Scientist: The target is V-type ATP synthase subunit F from Candidatus Desantisbacteria: MNKVAVIGVESSVLVFKFLNVDVFPVKDARGCVEVLRKIIGKYSIIFIDELFIDEASSLISESDRDIAMTIIPLPLQGRSSGNAVKRIKDFIRKAMGISVS

The starting design is an 80-residue minibinder: MRRKLTPEELEQRREAFREAQAQILEGLRSPEAKEYFRRYDLVELLAEALAAGAIGMSDGEDPEMVADARRFVEAVEELL

Predicted complex (target, then binder):
């Protein structure tokens, strides 16, 4: 059975408690990395707050590249960093267009 | 350090992605979850996360995962 986890700031990840996913609240990128080390390999997909993704990705790339492919950035703080939300919307638009072409 | 996924790796990622989507949809059947998603306008957040996931899990652009992500977003919108 595949499992889904989310790591992020508590206020940003609270909603995921209602979605049958495991929620791991953390206070900063250091906490995120510590949790990730403990749970990587136990979940099929791990959503990570995009605020922490740069530090988490560096660490994941050093350990196991197959595991790194299960990590998905989650724009939990998108409104405060506007560009991230816009870039992801552009990815959706591009992905839809490219899949038609 | 990007590399092309083997067919087996890609299919494994597709399956994991579909299972995550199914888990989330099942959770959204709950009135409490629907209320949170409406109150915090989370449909766009979830759509954005899943689109990013489809790109990341396929190490690029896999049409099958993109189609799955689109269908998931439509299902969430219909549910709410």
């Amino acid at each position: 059975m595949n499992k889904v986890a989310v790591i992020g700031v508590e206020s940003s990840v609270l909603v995921f408690k209602f979605l049958n996913v495991d929620v791991f609240p953390v206070k900063d990128a250091r906490g995120c990395v510590e949790v990730l080390r403990k749970i990587i390999g136990k979940y099929s997909i791990i959503f990570i707050d995009e605020l922490f993704i740069d530090e988490a990705s560096s660490l994941i790339s050093e350990s196991d590249r197959d595991i790194a492919m299960t990590i998905i950035p989650l724009p939990l703080q998108g409104r405060s960093s506007g560009n991230a939300v816009k870039r992801i919307k552009d990815f959706i638009r591009k992905a839809m267009g490219i899949s038609v072409s | 350090m990007r590399r092309k996924l083997t067919p087996e790796e890609l299919e494994q990622r597709r399956e994991a992605f579909r299972e995550a989507q199914a888990q989330i949809l099942e959770g959204l059947r709950s009135p409490e979850a629907k209320e949170y998603f409406r109150r915090y306008d989370l449909v766009e957040l979830l759509a954005e996360a899943l689109a990013a996931g489809a790109i990341g899990m396929s190490d690029g652009e896999d049409p099958e995962m993109v189609a799955d992500a689109r269908r998931f977003v439509e299902a969430v919108e219909e549910l709410l």

How does it sit?

Colleague: All structures and outcomes here are model predictions, untested by experiment. The binder's first two helices cover target V15, F18 and L19. Helix 3 lies against the target's I72 to L76 stretch and its helical I88, F91 and I92, while helix 4 reaches target A95 and M96.

Scientist: We'll call the best design so far the reference. What does F37V do?

Colleague: Computed binding holds level. In helix 2, phenylalanine rests against target V15 and L19, while the shorter valine loses both at no evident cost. The reference stays.

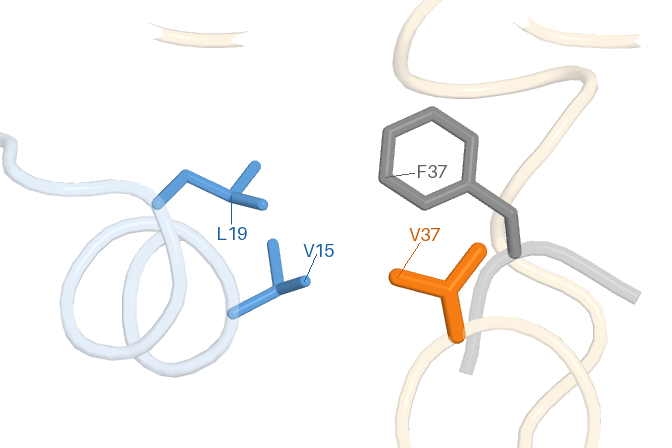
F37V beside target V15 and L19, with the old side chain gray, the new one orange and target residues blue. In every panel, a dashed line is a polar contact in that particular model; some don't hold up in repeat predictions, and the text doesn't count them.

Scientist: And E15D/E19D/G53I?

Colleague: It ranks about the same and isn't kept. The binder repositions, and I53 in helix 3 reaches target F47, whereas glycine only grazed target I72. In helix 1, D15 stays clear and D19 just brushes target K3.

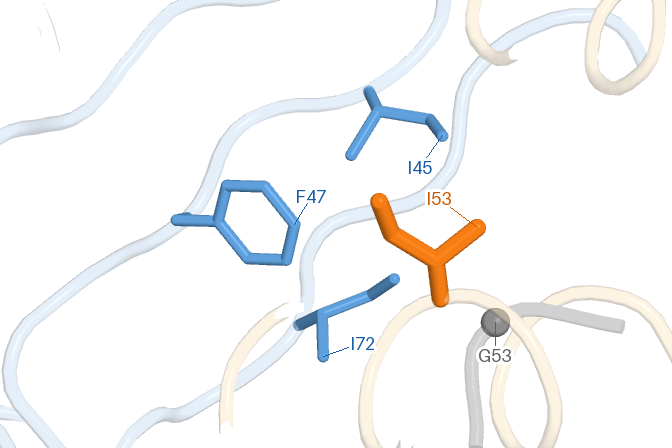
G53I with target I45, F47 and I72.

Scientist: What about L42T, in the loop before helix 3?

Colleague: That swap ranks higher and becomes the reference. Position 42 trades target V15 for F16. As the binder resettles, its R13 hydrogen-bonds to target T70 and its F17 meets target I45 and T70. The smaller side chain may let helix 1 seat better.

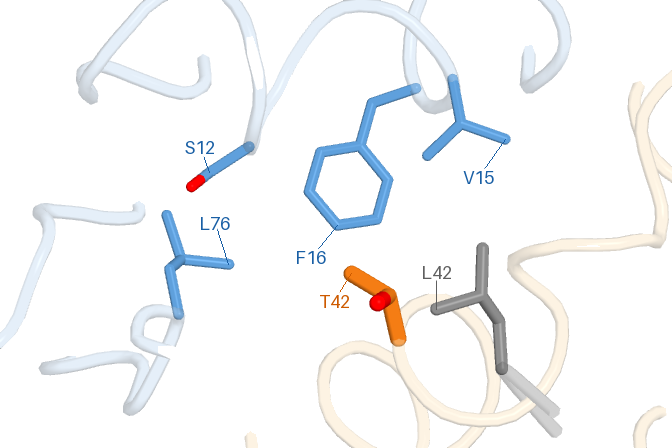
L42T with target S12, V15, F16 and L76.

Scientist: With T42 in place, how does F37H fare?

Colleague: The predicted effect is neutral, so F37 stays. Neither ring holds a lasting target contact in this arrangement, which may explain the indifference.

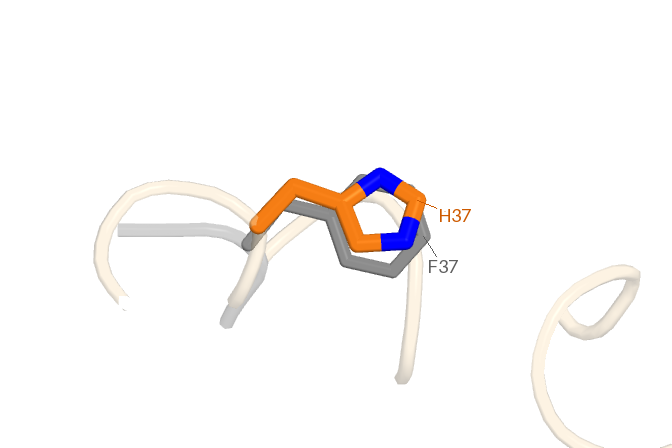
F37H, with no target residue near enough to draw.

Scientist: And R3F?

Colleague: Computed binding is essentially unchanged, and R3 remains. This loop arginine only skims target I67, and phenylalanine finds no partner.

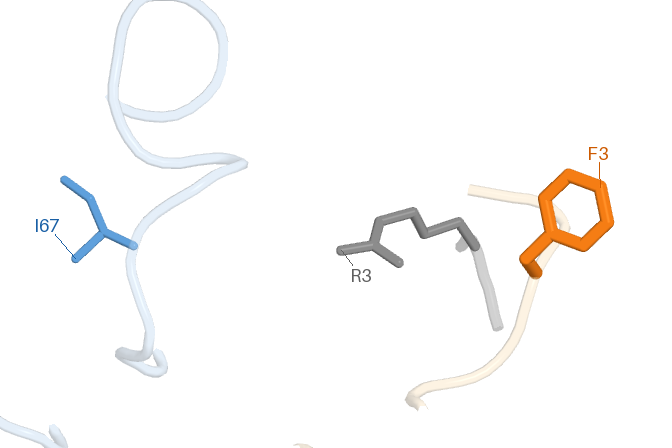
R3F with target I67.

Scientist: What comes of A16I/L45R/A51E?

Colleague: It ranks alongside the reference and isn't adopted. I16 extends helix 1's slight contact into packing with target S44, I45 and A68. In helix 3, R45 exchanges contact with target V85 for hydrogen bonds to the backbone of target P75 and L76, while E51 loses target I92. Gains and losses may cancel.

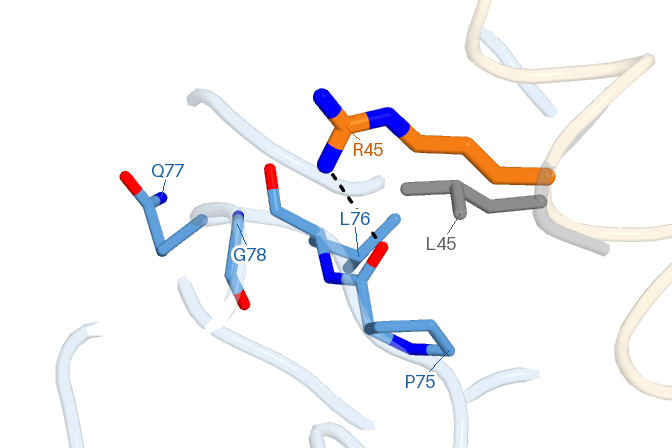
L45R with target P75, L76, Q77 and G78, the old binder overlaid on the new pose.

Scientist: How about G27V in helix 1?

Colleague: No real change is predicted, so G27 stays. Valine leans on target L19, which glycine only brushed, but binder E32 loses target F18.

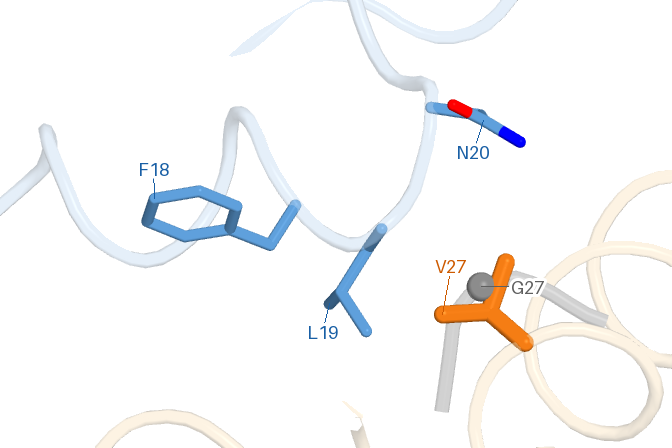
G27V with target F18, L19 and N20.

Scientist: And A16I/L46V?

Colleague: Computed binding goes up sharply, making this the reference. I16 meets target A68, while position 46 in helix 3 leaves target F16, F47 and L74 for V15. The binder moves, and helix 1 gains contacts with target I67, I45 and N20. Adding bulk in one place and trimming it in another may improve the fit, but neither swap is tested alone.

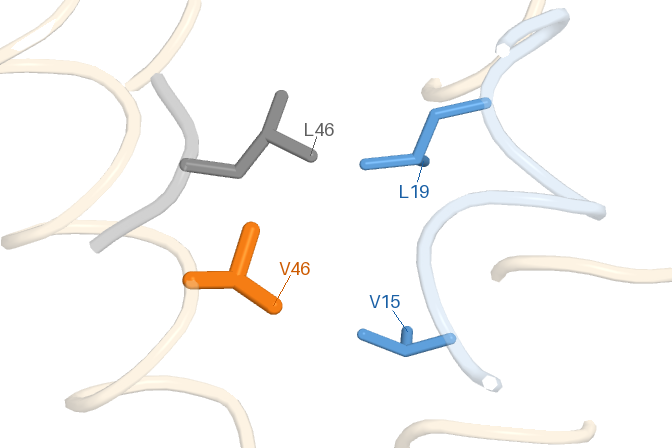
L46V with target V15 and L19, the old binder overlaid on the new pose.

Scientist: What does R2Q/E9N/A49P do?

Colleague: It ranks far lower and is dropped. Q2 loses arginine's salt bridge to target D64, while N9 retains target I67. P49 contacts target L74, but proline lacks the backbone hydrogen that a helix uses. The lost charge or a strained helix 3 could be responsible.

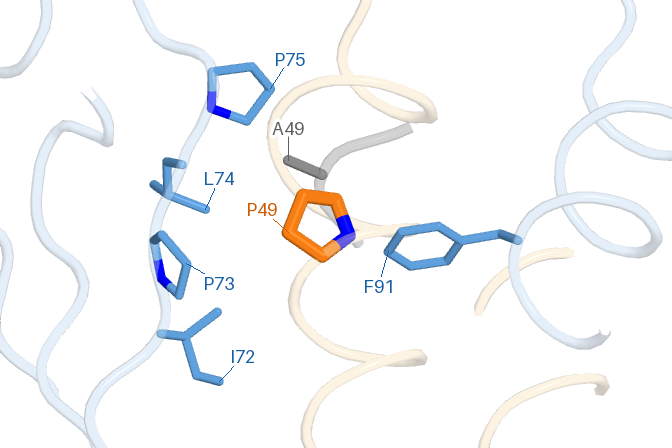
A49P with target I72, P73, L74, P75 and F91, the old binder overlaid on the new pose.

Scientist: And Q23H/A33L/A47K?

Colleague: This trial is predicted to improve binding, and all three swaps enter the reference. L33 covers hydrophobic target F18 and L19, which alanine hardly reached. H23 keeps its backbone hydrogen bond to target N20 but sheds glutamine's other contacts, and binder E19 now hydrogen-bonds to target N2. K47 has no stable partner. The credit can't be divided.

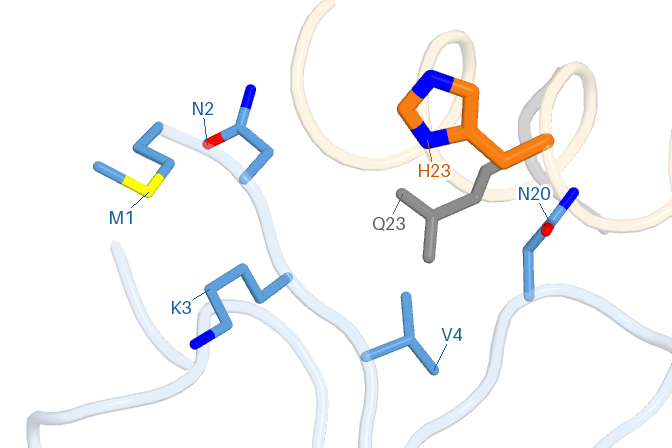
Q23H with target M1, N2, K3, V4 and N20.

Scientist: What happens with E19S?

Colleague: Computed binding goes down steeply, so E19 stays. Serine scarcely reaches target N2, and the hydrogen bond disappears, suggesting that glutamate's reach and hydrogen-bond acceptors now matter.

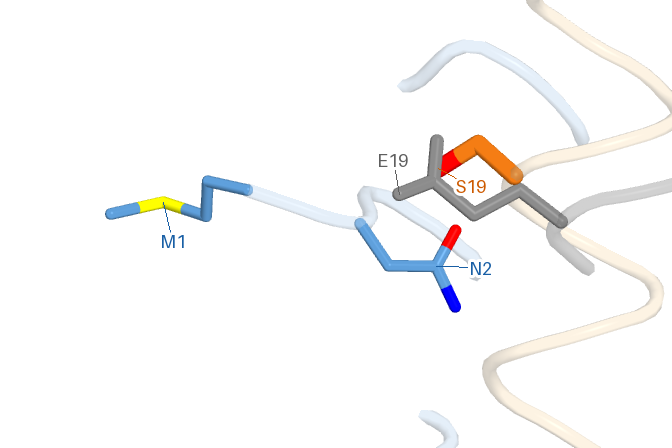
E19S with target M1 and N2.

Scientist: And E19R/H23L?

Colleague: The predicted effect is strongly negative, and neither is kept. R19 still touches target N2 but hydrogen-bonds to target S44 instead. L23 nestles among target V4, L19 and V21, without the bond to N20. The binder shifts, and its R13 loses the backbone of target I67. New hydrophobic contact apparently can't replace those polar links.

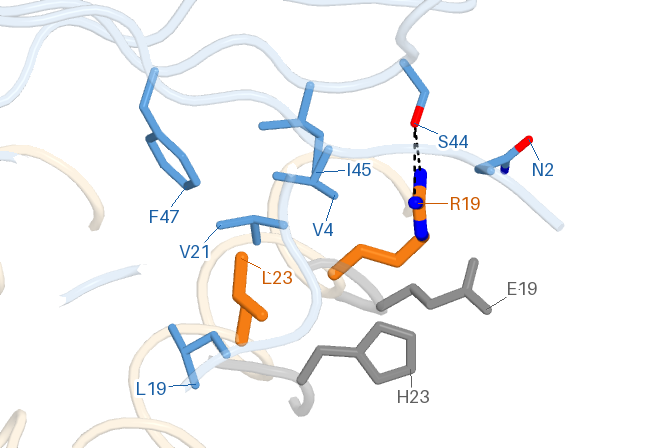
E19R/H23L with target N2, V4, L19, V21 and S44.

Scientist: What about Y36F?

Colleague: It ranks level, leaving Y36 in place. Both rings lie against target V15 and F18, so the hydroxyl seems dispensable.

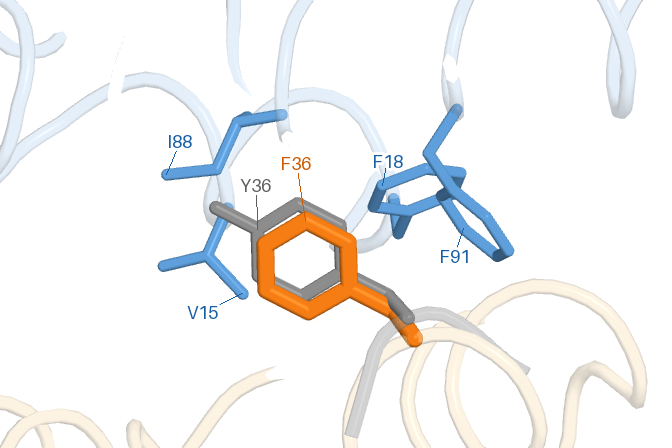
Y36F with target V15, F18, I88 and F91, the old binder overlaid on the new pose.

Scientist: And L50K in helix 3?

Colleague: It is predicted to impair binding severely and is discarded. Leucine only grazes target F16, and the variant can't be placed reliably, so contacts don't explain this. Perhaps the charge disturbs hydrophobic packing that supports the binder's shape.

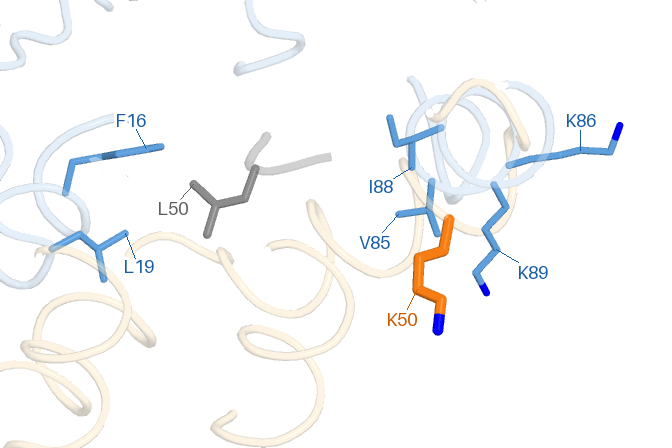
L50K overlaid on the earlier design's pose, with target F16, L19, V85, K86, I88 and K89.

Scientist: How does L45Y/V46L/G56L fare?

Colleague: It ranks much lower, and the reference stands. Y45 adds a hydrogen bond to the backbone of target S12, L46 spreads from target V15 onto F16 and L19, and L56 meets target I72 and P73. Those gains don't explain the drop, though binder F17 loses target T70. Three larger side chains may crowd helix 3's face.

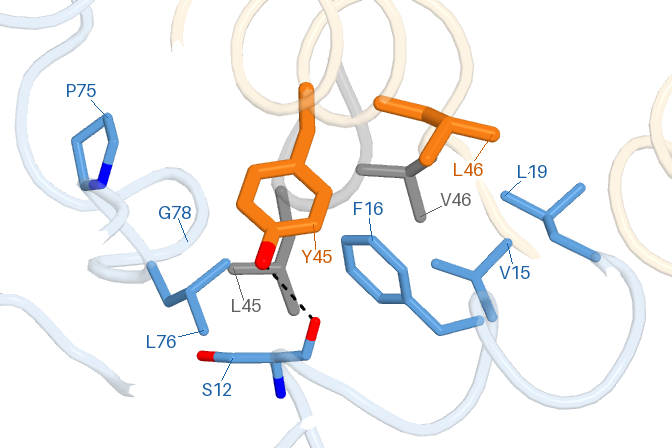
L45Y/V46L with target S12, V15, F16, L19, P75, L76 and G78.

Scientist: And E9Q/F37Q/A54M?

Colleague: Computed binding goes down a long way, so none carries forward. Q9 retains target I67, Q37 loses target V15, and M54 finds no lasting partner. The binder moves, taking its L45 off target S12 and L76. Earlier swaps at 37 were tolerated, so blaming Q37 alone would be unsafe.

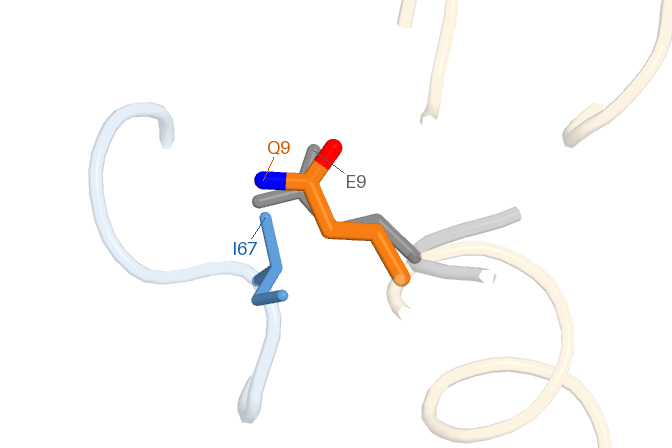
E9Q with target I67.

Scientist: What does G27S/L45M do?

Colleague: The predicted effect is large and negative, and the pair is dropped. S27 hydrogen-bonds to the backbone of target L19, while M45 leaves target S12 and L76 for P75. Binder E19 and H23 lose their bonds to target N2 and N20, a plausible cost of the altered seating.

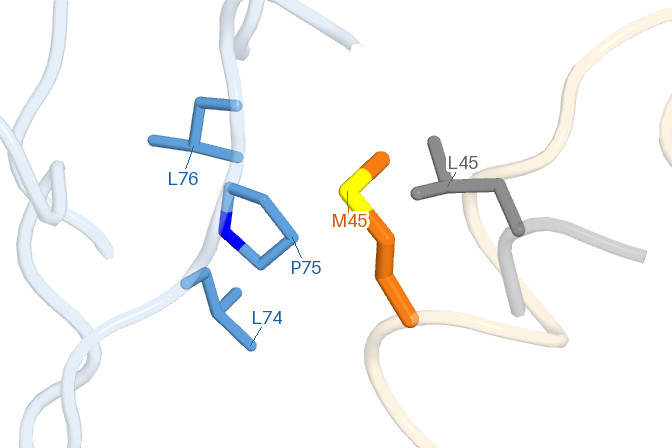
L45M with target L74, P75 and L76, the old binder overlaid on the new pose.

Scientist: And I16G/Y36L/E48I?

Colleague: It ranks far below the reference. G16 gives up target I45 and A68, and glycine may also loosen helix 1. L36 keeps target V15 and F18, while I48 moves from target A84 to K89. Binder E9 and Q12 lose target I67, hinting at a displaced helix 1, though no swap is isolated.

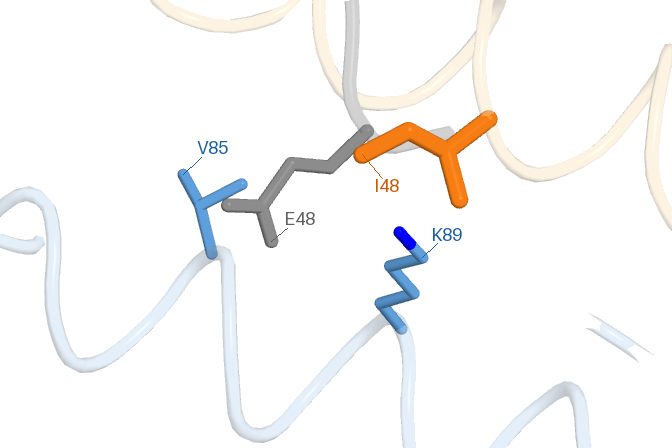
E48I with target V85 and K89, the old binder overlaid on the new pose.

Scientist: Which design is best overall?

Colleague: The one carrying A16I/Q23H/A33L/L42T/L46V/A47K, which ranks far higher than the start and has a confidently predicted interface: MRRKLTPEELEQRREIFREAQAHILEGLRSPELKEYFRRYDTVELVKEALAAGAIGMSDGEDPEMVADARRFVEAVEELL

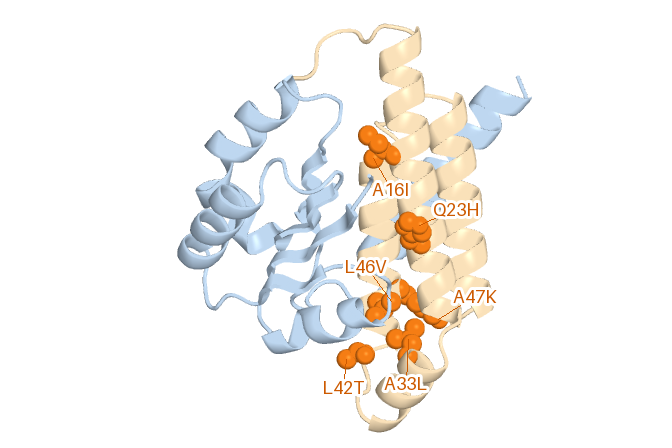
The final complex, with the target pale blue, the binder pale orange and changed side chains as orange spheres.

Scientist: So what does this target want from a binder?

Colleague: The predictions favor hydrophobic cover of target V15, F18 and L19, supplied by binder L33, V46 and a ring at 36, and of target I45 and A68, supplied by binder I16 with help from F17. Binder I55, V66 and V73 cover the target's I88 and F91 patch. Polar links appear to set the alignment: binder E19 to target N2, H23's backbone to target N20, R13 to target I67 and T70, and R2 to target D64.

Single swaps give the clearest support, favoring threonine over leucine at 42, glutamate over serine at 19, and leucine over lysine at 50. Combined trials caution, less directly, against glycine at 16, proline at 49 and enlarging 45, 46 and 56 together. Added contacts alone often fail to raise computed binding, so it pays to check what each swap displaces.